A binder for this site on the regulatory protein RecX had to solve two chemical problems at once: covering exposed aromatic and aliphatic side chains, and accommodating the charged groups around them, which are costly to strip of water without a partner. All structures and binding outcomes described here were computed, and none was measured in an assay.

Target sequence: MNKDIPPITDYSQAKQYLFYLLSRREYSQHELQNKLDNRLCPAQISQSLLAEFADNNWQSDHRFALSLLKAKAGSGYGPKVIQQLFYQHKIKADLNSLTEEAEIDWQQVVNDCYERKFRQKPIKDFKDKQKRYRFLYSRGFDSDFIQQVFSSFS

Starting binder, a 64-residue minibinder: MRRRDDDDDDESSLPSAGLSPAERRAIREEIRYLLEEKGMSSAEVFLLMRRKGYLDIFAEVINE

In silico complex, binder last:
């Protein structure tokens, strides 16, 4: 039980809480459901509110997905990580379509990520190259992107 | 562990906390005008008020 956070069992209070959350950033519907569950909101109220907020476009999985994509790409994360986040948020939006909408160039993202992390330091040896490869791979970039980085900066 | 997260905020940290009672009333009247007279969709007014930092006031109007 979240004893440090008062329960929200009233429709009007739950509605105000959702508006508060959305005032700070976009939320996925899945996230809002979890927030309401954590506040012990009755299921009937949660279901009604989430439908109302989606129908009014006050909440939008599309806007959330676009916002998440832009934020993560700007932080140097690649498509594989973002696709996993979409799955976790139950987002059905197509990542390729959102990438086009956001005008994201993944090769530029990985190039910038590499430059920020390693600056102008040349690759010392094969072990160092493997370390740099693993770093970029963990960021969600596949081998084609990573090899292009090495071609550009080594 | 965080005792407070971004969903346990108090009213003093809301963007509208610096508004006088008269300013808040004027914003409520503007929201009603935009919805009822100017014919903006609730989505359009929602996004506008969120950008201005007045979504708490928008919520007051909607919950009337």
């Amino acid at each position: 039980m979240n004893k440090d956070i008062p329960p929200i069992t009233d429709y009007s209070q739950a509605k105000q809480y959702l508006f508060y959350l959305l005032s700070r950033r976009e939320y996925s519907q899945h996230e809002l459901q979890n927030k309401l569950d954590n506040r012990l909101c009755p299921a009937q109220i949660s279901q009604s509110l989430l439908a109302e907020f989606a129908d009014n476009n006050w909440q939008s999985d599309h806007r959330f997905a676009l916002s998440l994509l832009k934020a993560k790409a700007g932080s140097g994360y690649g498509p594989k990580v973002i696709q996993q986040l979409f799955y976790q948020h139950k987002i059905k939006a197509d990542l390729n379509s959102l990438t086009e909408e956001a005008e994201i160039d993944w090769q530029q993202v990985v190039n910038d990520c590499y430059e920020r992390k390693f600056r102008q330091k040349p690759i010392k040896d094969f072990k160092d190259k493997q370390k740099r490869y693993r770093f970029l791979y963990s960021r969600g970039f596949d081998s084609d992107f990573i090899q292009q980085v090495f071609s550009s900066f080594s | 562990m965080r005792r407070r997260d971004d969903d346990d905020d108090d009213e003093s940290s809301l963007p509208s906390a610096g508004l006088s009672p008269a300013e808040r009333r004027a914003i409520r009247e503007e929201i009603r005008y935009l919805l009822e007279e100017k014919g903006m969709s609730s989505a359009e007014v929602f996004l506008l008020m969120r950008r201005k930092g007045y979504l708490d006031i928008f919520a007051e109007v909607i919950n009337e």

In the starting model, the binder's second and third helices covered target F19, L22, S23 and W58, with target E26 and R63 nearby. An acidic binder loop reached toward target Y20, R24 and K35. Each mutant was built on the running best and compared with it.

## Mutant 1: D9Q and R50S

With D9Q and R50S, predicted affinity fell. In the binder's loop, Q9 lay against target Y17 and Y20 but lacked the aspartate's salt bridge to R24. In helix 2, R50 had hydrogen-bonded to the backbone of target L22 and paired with E26, despite the nearby positive charge of R63; serine made no lasting contact. Binder S13 gained a hydrogen bond to target R24, while binder L55 and I62 left target F19. Either substitution could have been responsible.

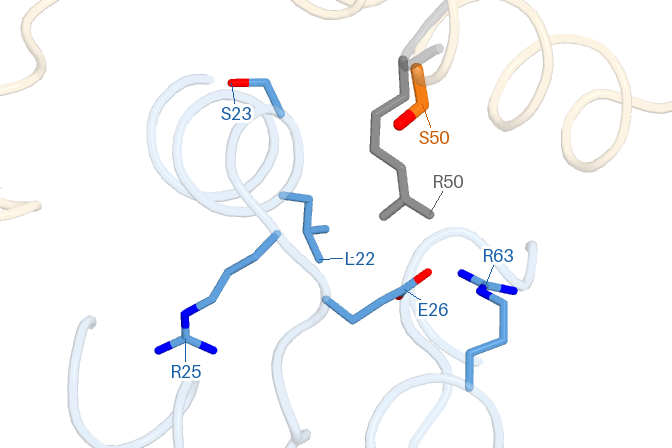
R50S beside target L22, E26 and R63, with the old side chain gray, the new one orange and target residues blue. In every panel, a dashed line is a polar contact in that particular model; the text goes by what most predictions agree on, which may be fewer bonds.

## Mutant 2: D9F and R50W

The D9F and R50W mutant came out behind in the prediction. Aromatic rings could reproduce neither salt bridge, to target R24 or E26, but the model gave no reliable placement in which to examine them.

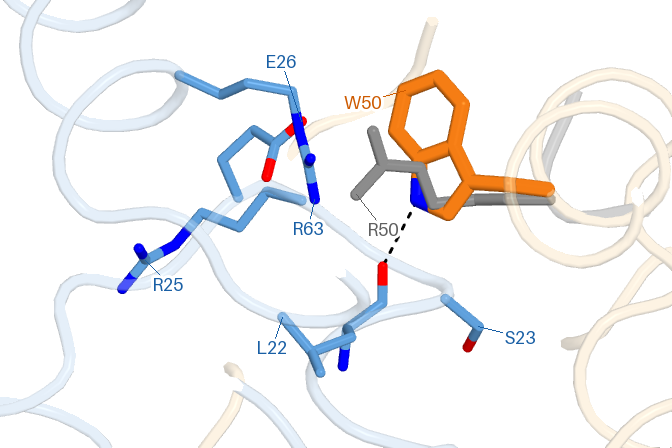
R50W near target L22, E26 and R63.

## Mutant 3: D5G and L55I

Predicted affinity was essentially unchanged by D5G and L55I. Binder D5 had only grazed target K35, and glycine made no stable contact. In helix 3, I55 kept target F19 and S23 but lost L22 as the binder shifted.

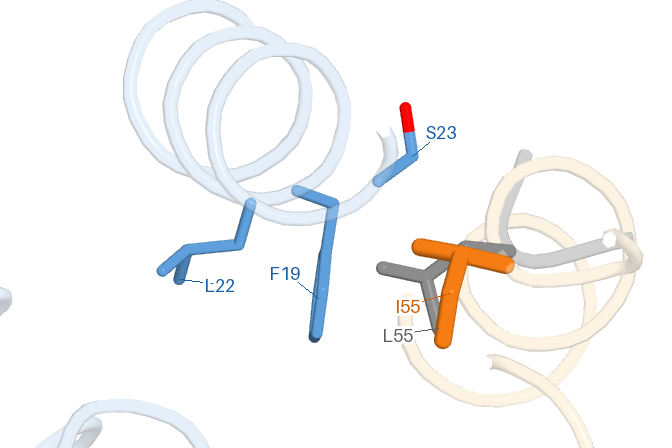
L55I with target F19, L22 and S23.

## Mutant 4: F46W

F46W sharply decreased predicted affinity. The helix 2 phenylalanine had nestled against target F19, L22 and W58. The larger indole may not have fitted among them, although the mutant's placement was too uncertain to show this.

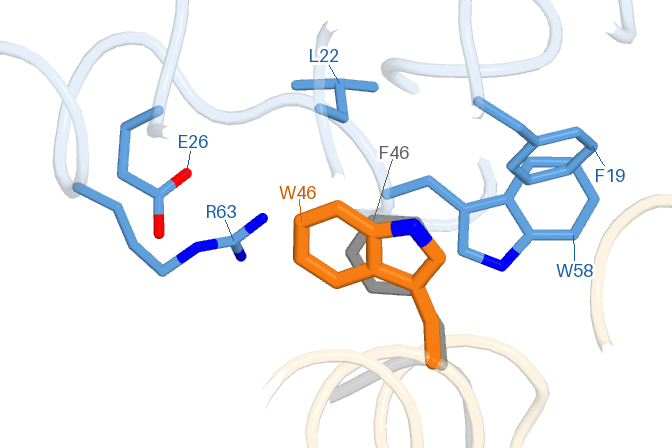
F46W laid onto the earlier design's pose, among target F19, L22 and W58.

## Mutant 5: D5T and R50P

D5T with R50P left the binder far behind in the prediction, with no dependable binding mode. Binder D5 had been peripheral, whereas proline removed the arginine's bonds to target L22 and E26 and could have distorted helix 2. R50P was thus the likelier cause, though it was not tested alone.

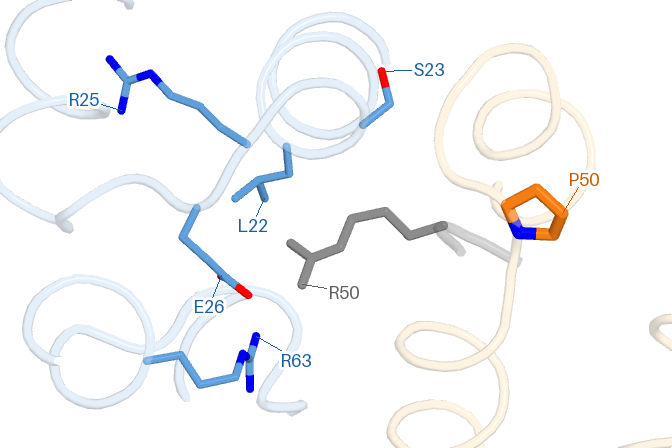
R50P near target L22, S23 and E26.

## Mutant 6: L47V and R50S

Predicted affinity fell steeply with L47V and R50S, and the complex could not be modelled with confidence. Binder L47 had merely brushed target R63. Since R50S cost less in mutant 1, valine, a poor helix former, may have compounded the loss of the arginine.

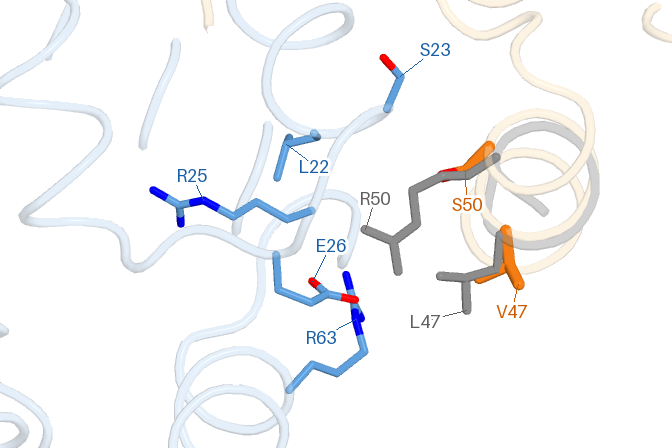
R50S and L47V near target L22, E26 and R63.

## Mutant 7: R50A

R50A alone decreased predicted affinity and left the binder's placement uncertain. Alanine suits a helix, so the loss probably reflected the missing guanidinium group, which had engaged both target E26 and the L22 backbone.

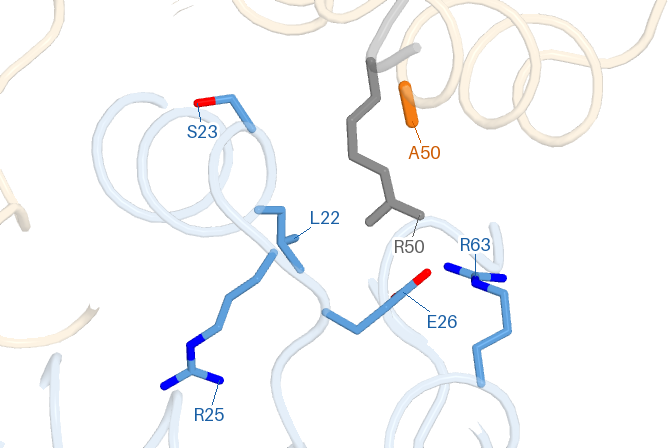
R50A beside target L22, E26 and R63.

## Mutant 8: F46M

With F46M, predicted affinity rose, and this mutant became the running best. Of the phenylalanine's target partners, F19, L22 and W58, methionine retained only W58. Elsewhere, binder A43 met target N57 and binder N63 met target K15, while binder S42 lost its hydrogen bond to target N56 and binder I62 left target F19. A slimmer, flexible side chain may have let the helices settle more favorably.

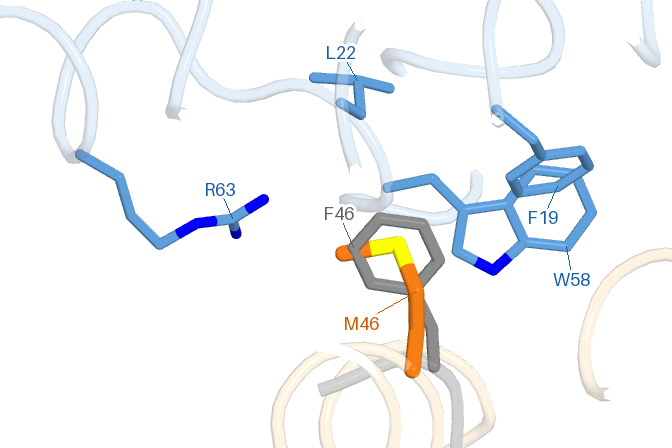
F46M with target F19, L22 and W58.

## Mutant 9: N63S

N63S came out ahead in the prediction and was carried forward. Near the binder's C-terminus, the asparagine had rested against target K15 and hydrogen-bonded to it, whereas serine scarcely reached it. These contacts did not explain the gain.

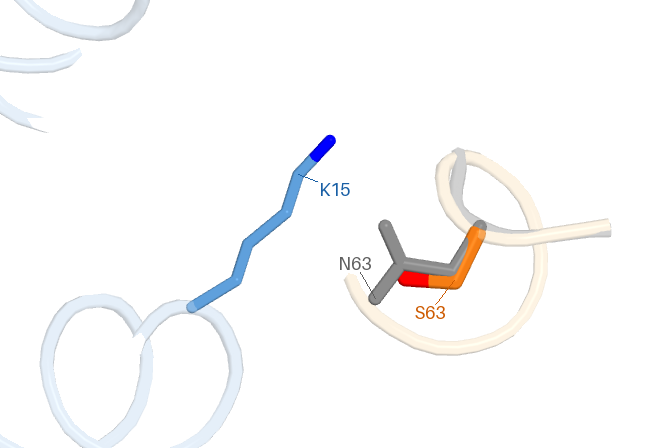
N63S next to target K15.

## Mutant 10: L47E and A59L

L47E and A59L together caused a large decrease in predicted affinity, leaving no trustworthy model. Binder L47 had by then been leaning on target R63, and binder A59, in helix 3, on target F19. Leucine may have crowded F19, or glutamate may have spoiled a nonpolar contact despite its complementary charge.

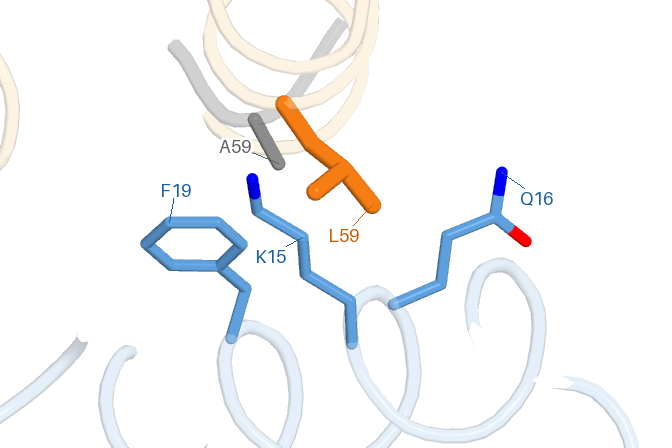
A59L near target K15, Q16 and F19.

## Mutant 11: L14W

L14W left predicted affinity about level. In the running best, this loop leucine had no persistent partner. Tryptophan reached target F19 and Y20 and the binder moved, but the added aromatic contact brought no evident benefit.

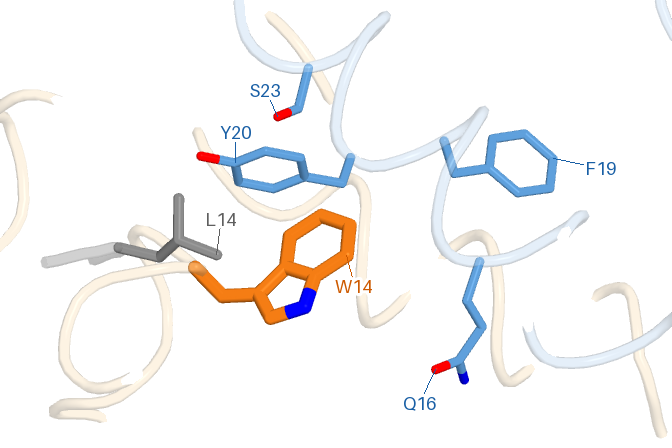
L14W with target F19 and Y20, the old binder laid onto the new pose.

## Mutant 12: D8R

The D8R mutant came out roughly even in the prediction. The loop aspartate had lightly touched target Y20, and R8 formed a backbone hydrogen bond with that residue. Charge at this position seemed to matter little.

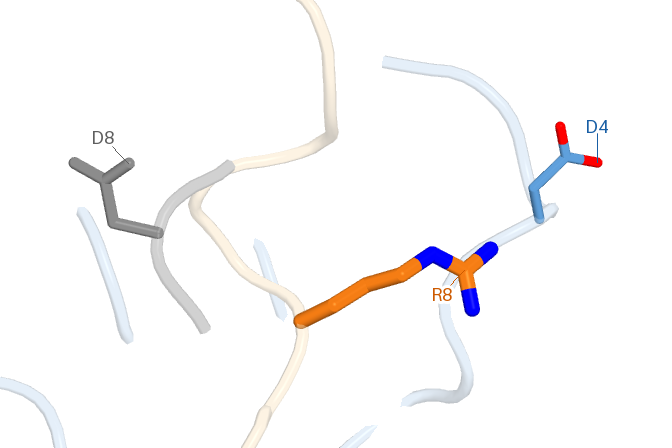
D8R and target D4, the old binder laid onto the new pose.

## Mutant 13: R4W

Predicted affinity held steady with R4W. Binder R4 had skimmed target K3, and tryptophan found no regular partner in the shifted complex, suggesting that this end of the loop contributed little.

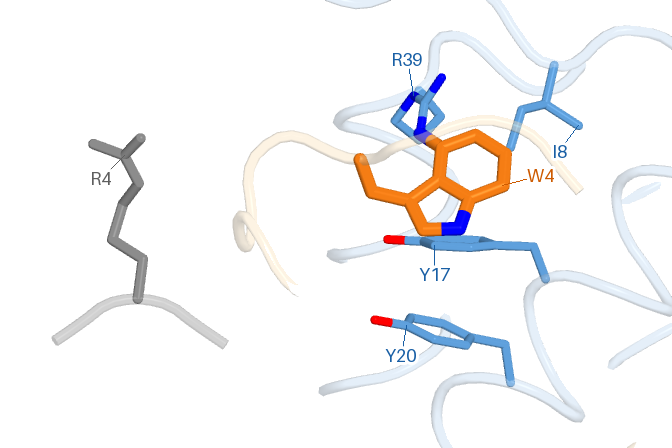
R4W with target I8, Y17, Y20 and R39, the old binder laid onto the new pose.

## Mutant 14: L55M and I62V

L55M and I62V increased predicted affinity, and both entered the running best. As the binder repositioned, M55 preserved the leucine's contacts with target F19, L22 and S23, while V62 touched both target F19 and W58 where isoleucine had touched only W58. Helix 3 may have seated better, but neither substitution could be credited separately.

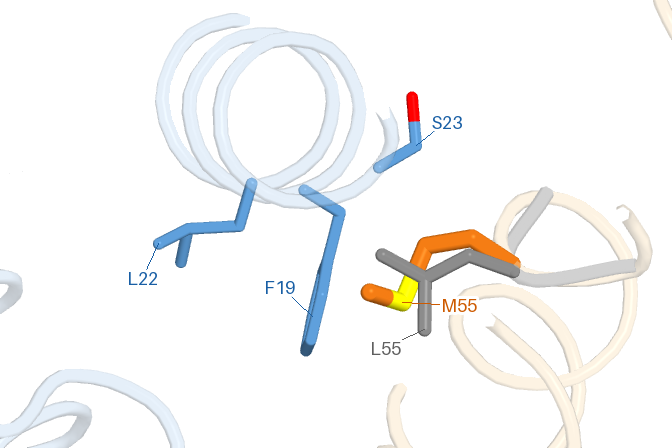
L55M against target F19, L22 and S23.

## Mutant 15: M46F and M55L

Predicted affinity fell on reverting both methionines with M46F and M55L. Binder F46 regained target F19 and L22 alongside W58, but L55 lost target L22. Binder S42 also stopped packing against target W58, and binder R50 approached the like-charged target R63. Broader contact at position 46 again accompanied weaker predicted binding.

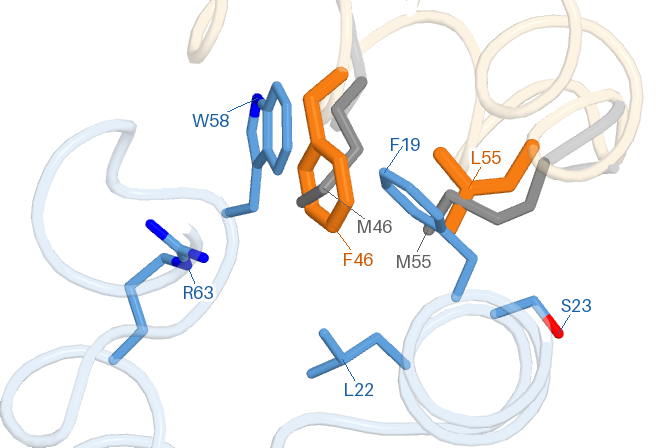
M55L and M46F with target F19, L22, W58 and R63.

## Mutant 16: D5F and D7N

D5F and D7N made no appreciable difference to predicted affinity. With the binder shifted, the previously unengaged position 5 rested on target R25, while N7 lost the aspartate's salt bridge to target R24. The changes may have cancelled, or both may have been minor.

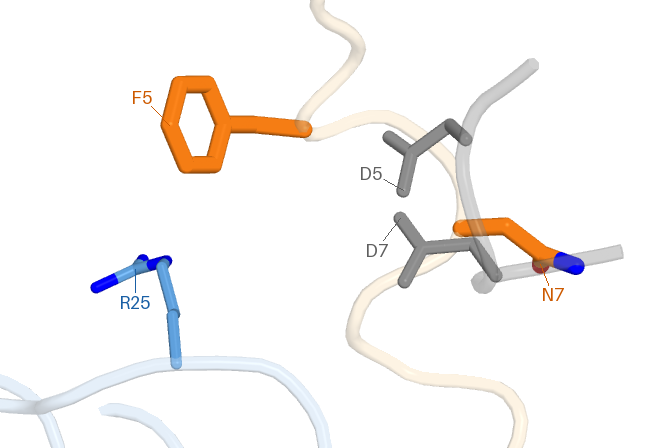
D7N and D5F near target R25, the old binder laid onto the new pose.

## Mutant 17: R3I

With R3I, predicted affinity neither rose nor fell noticeably. Neither side chain at this loop position made sustained contact with the target.

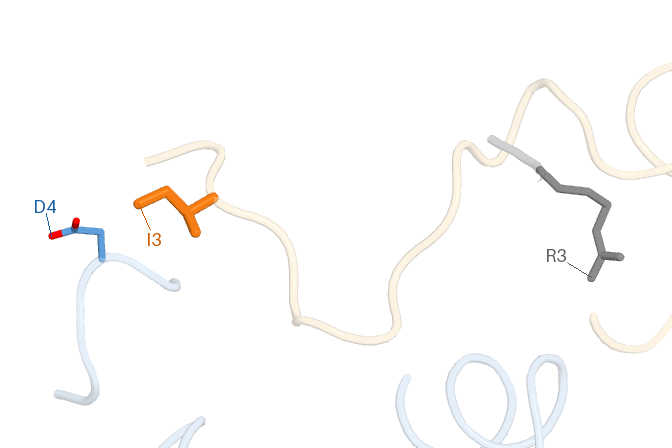
R3I and target D4, the old binder laid onto the new pose.

## Mutant 18: M46L and M55I

M46L with M55I came out behind in the prediction. Binder L46 added target F19 to its contact with W58, while I55 kept target F19 and S23 but lost L22. Branched side chains may have fitted less well than methionine, although L55I had been tolerated in mutant 3 and the two effects were not separated.

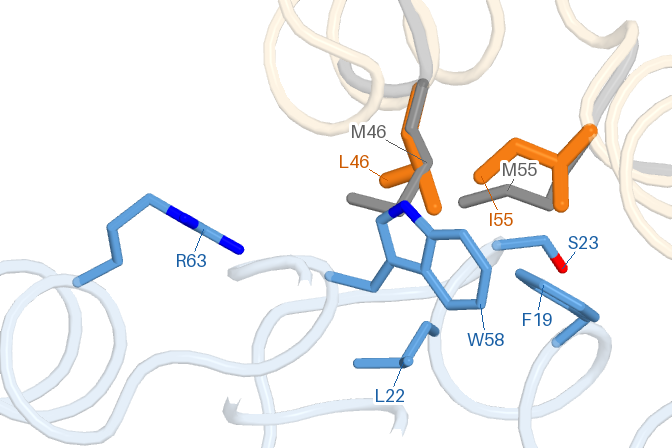
M55I and M46L with target F19, L22, S23 and W58.

## The final design

The best design overall was mutant 14, which carried F46M, L55M, I62V and N63S. Its interface was modelled with confidence, and its predicted affinity was far above that of the starting binder.

Final sequence: MRRRDDDDDDESSLPSAGLSPAERRAIREEIRYLLEEKGMSSAEVMLLMRRKGYMDIFAEVVSE

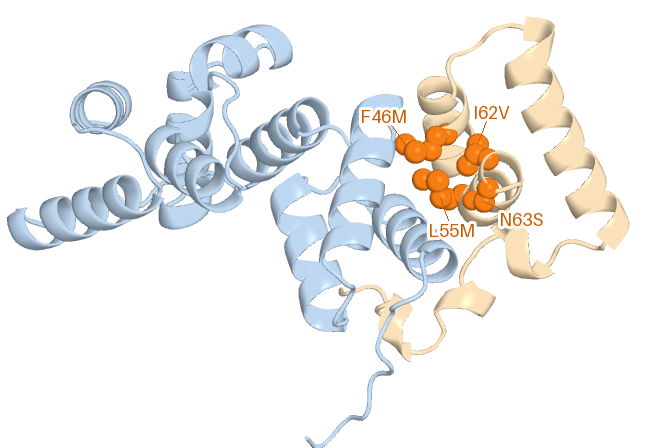
The whole final complex, with the target pale blue, the binder pale orange and side chains differing from the start as orange spheres.

The predictions favored a closely fitted nonpolar surface over target F19, L22 and W58. On the binder, this meant flexible methionine at 46, methionine at 55 together with valine at 62, and the retained F58 and small A59. At the polar edge they favored arginine at 50, bonded to target E26 and the L22 backbone, and serine over asparagine at 63. Binder S42, never varied, hydrogen-bonded to target W58, and binder L47 lay against target R63.

The predictions argued against aromatic bulk at binder position 46 and against replacing R50. Substitutions at 47 and 59 also fared badly, though only in pairs. Changes confined to the N-terminal loop had little effect on predicted affinity, even when they added contacts.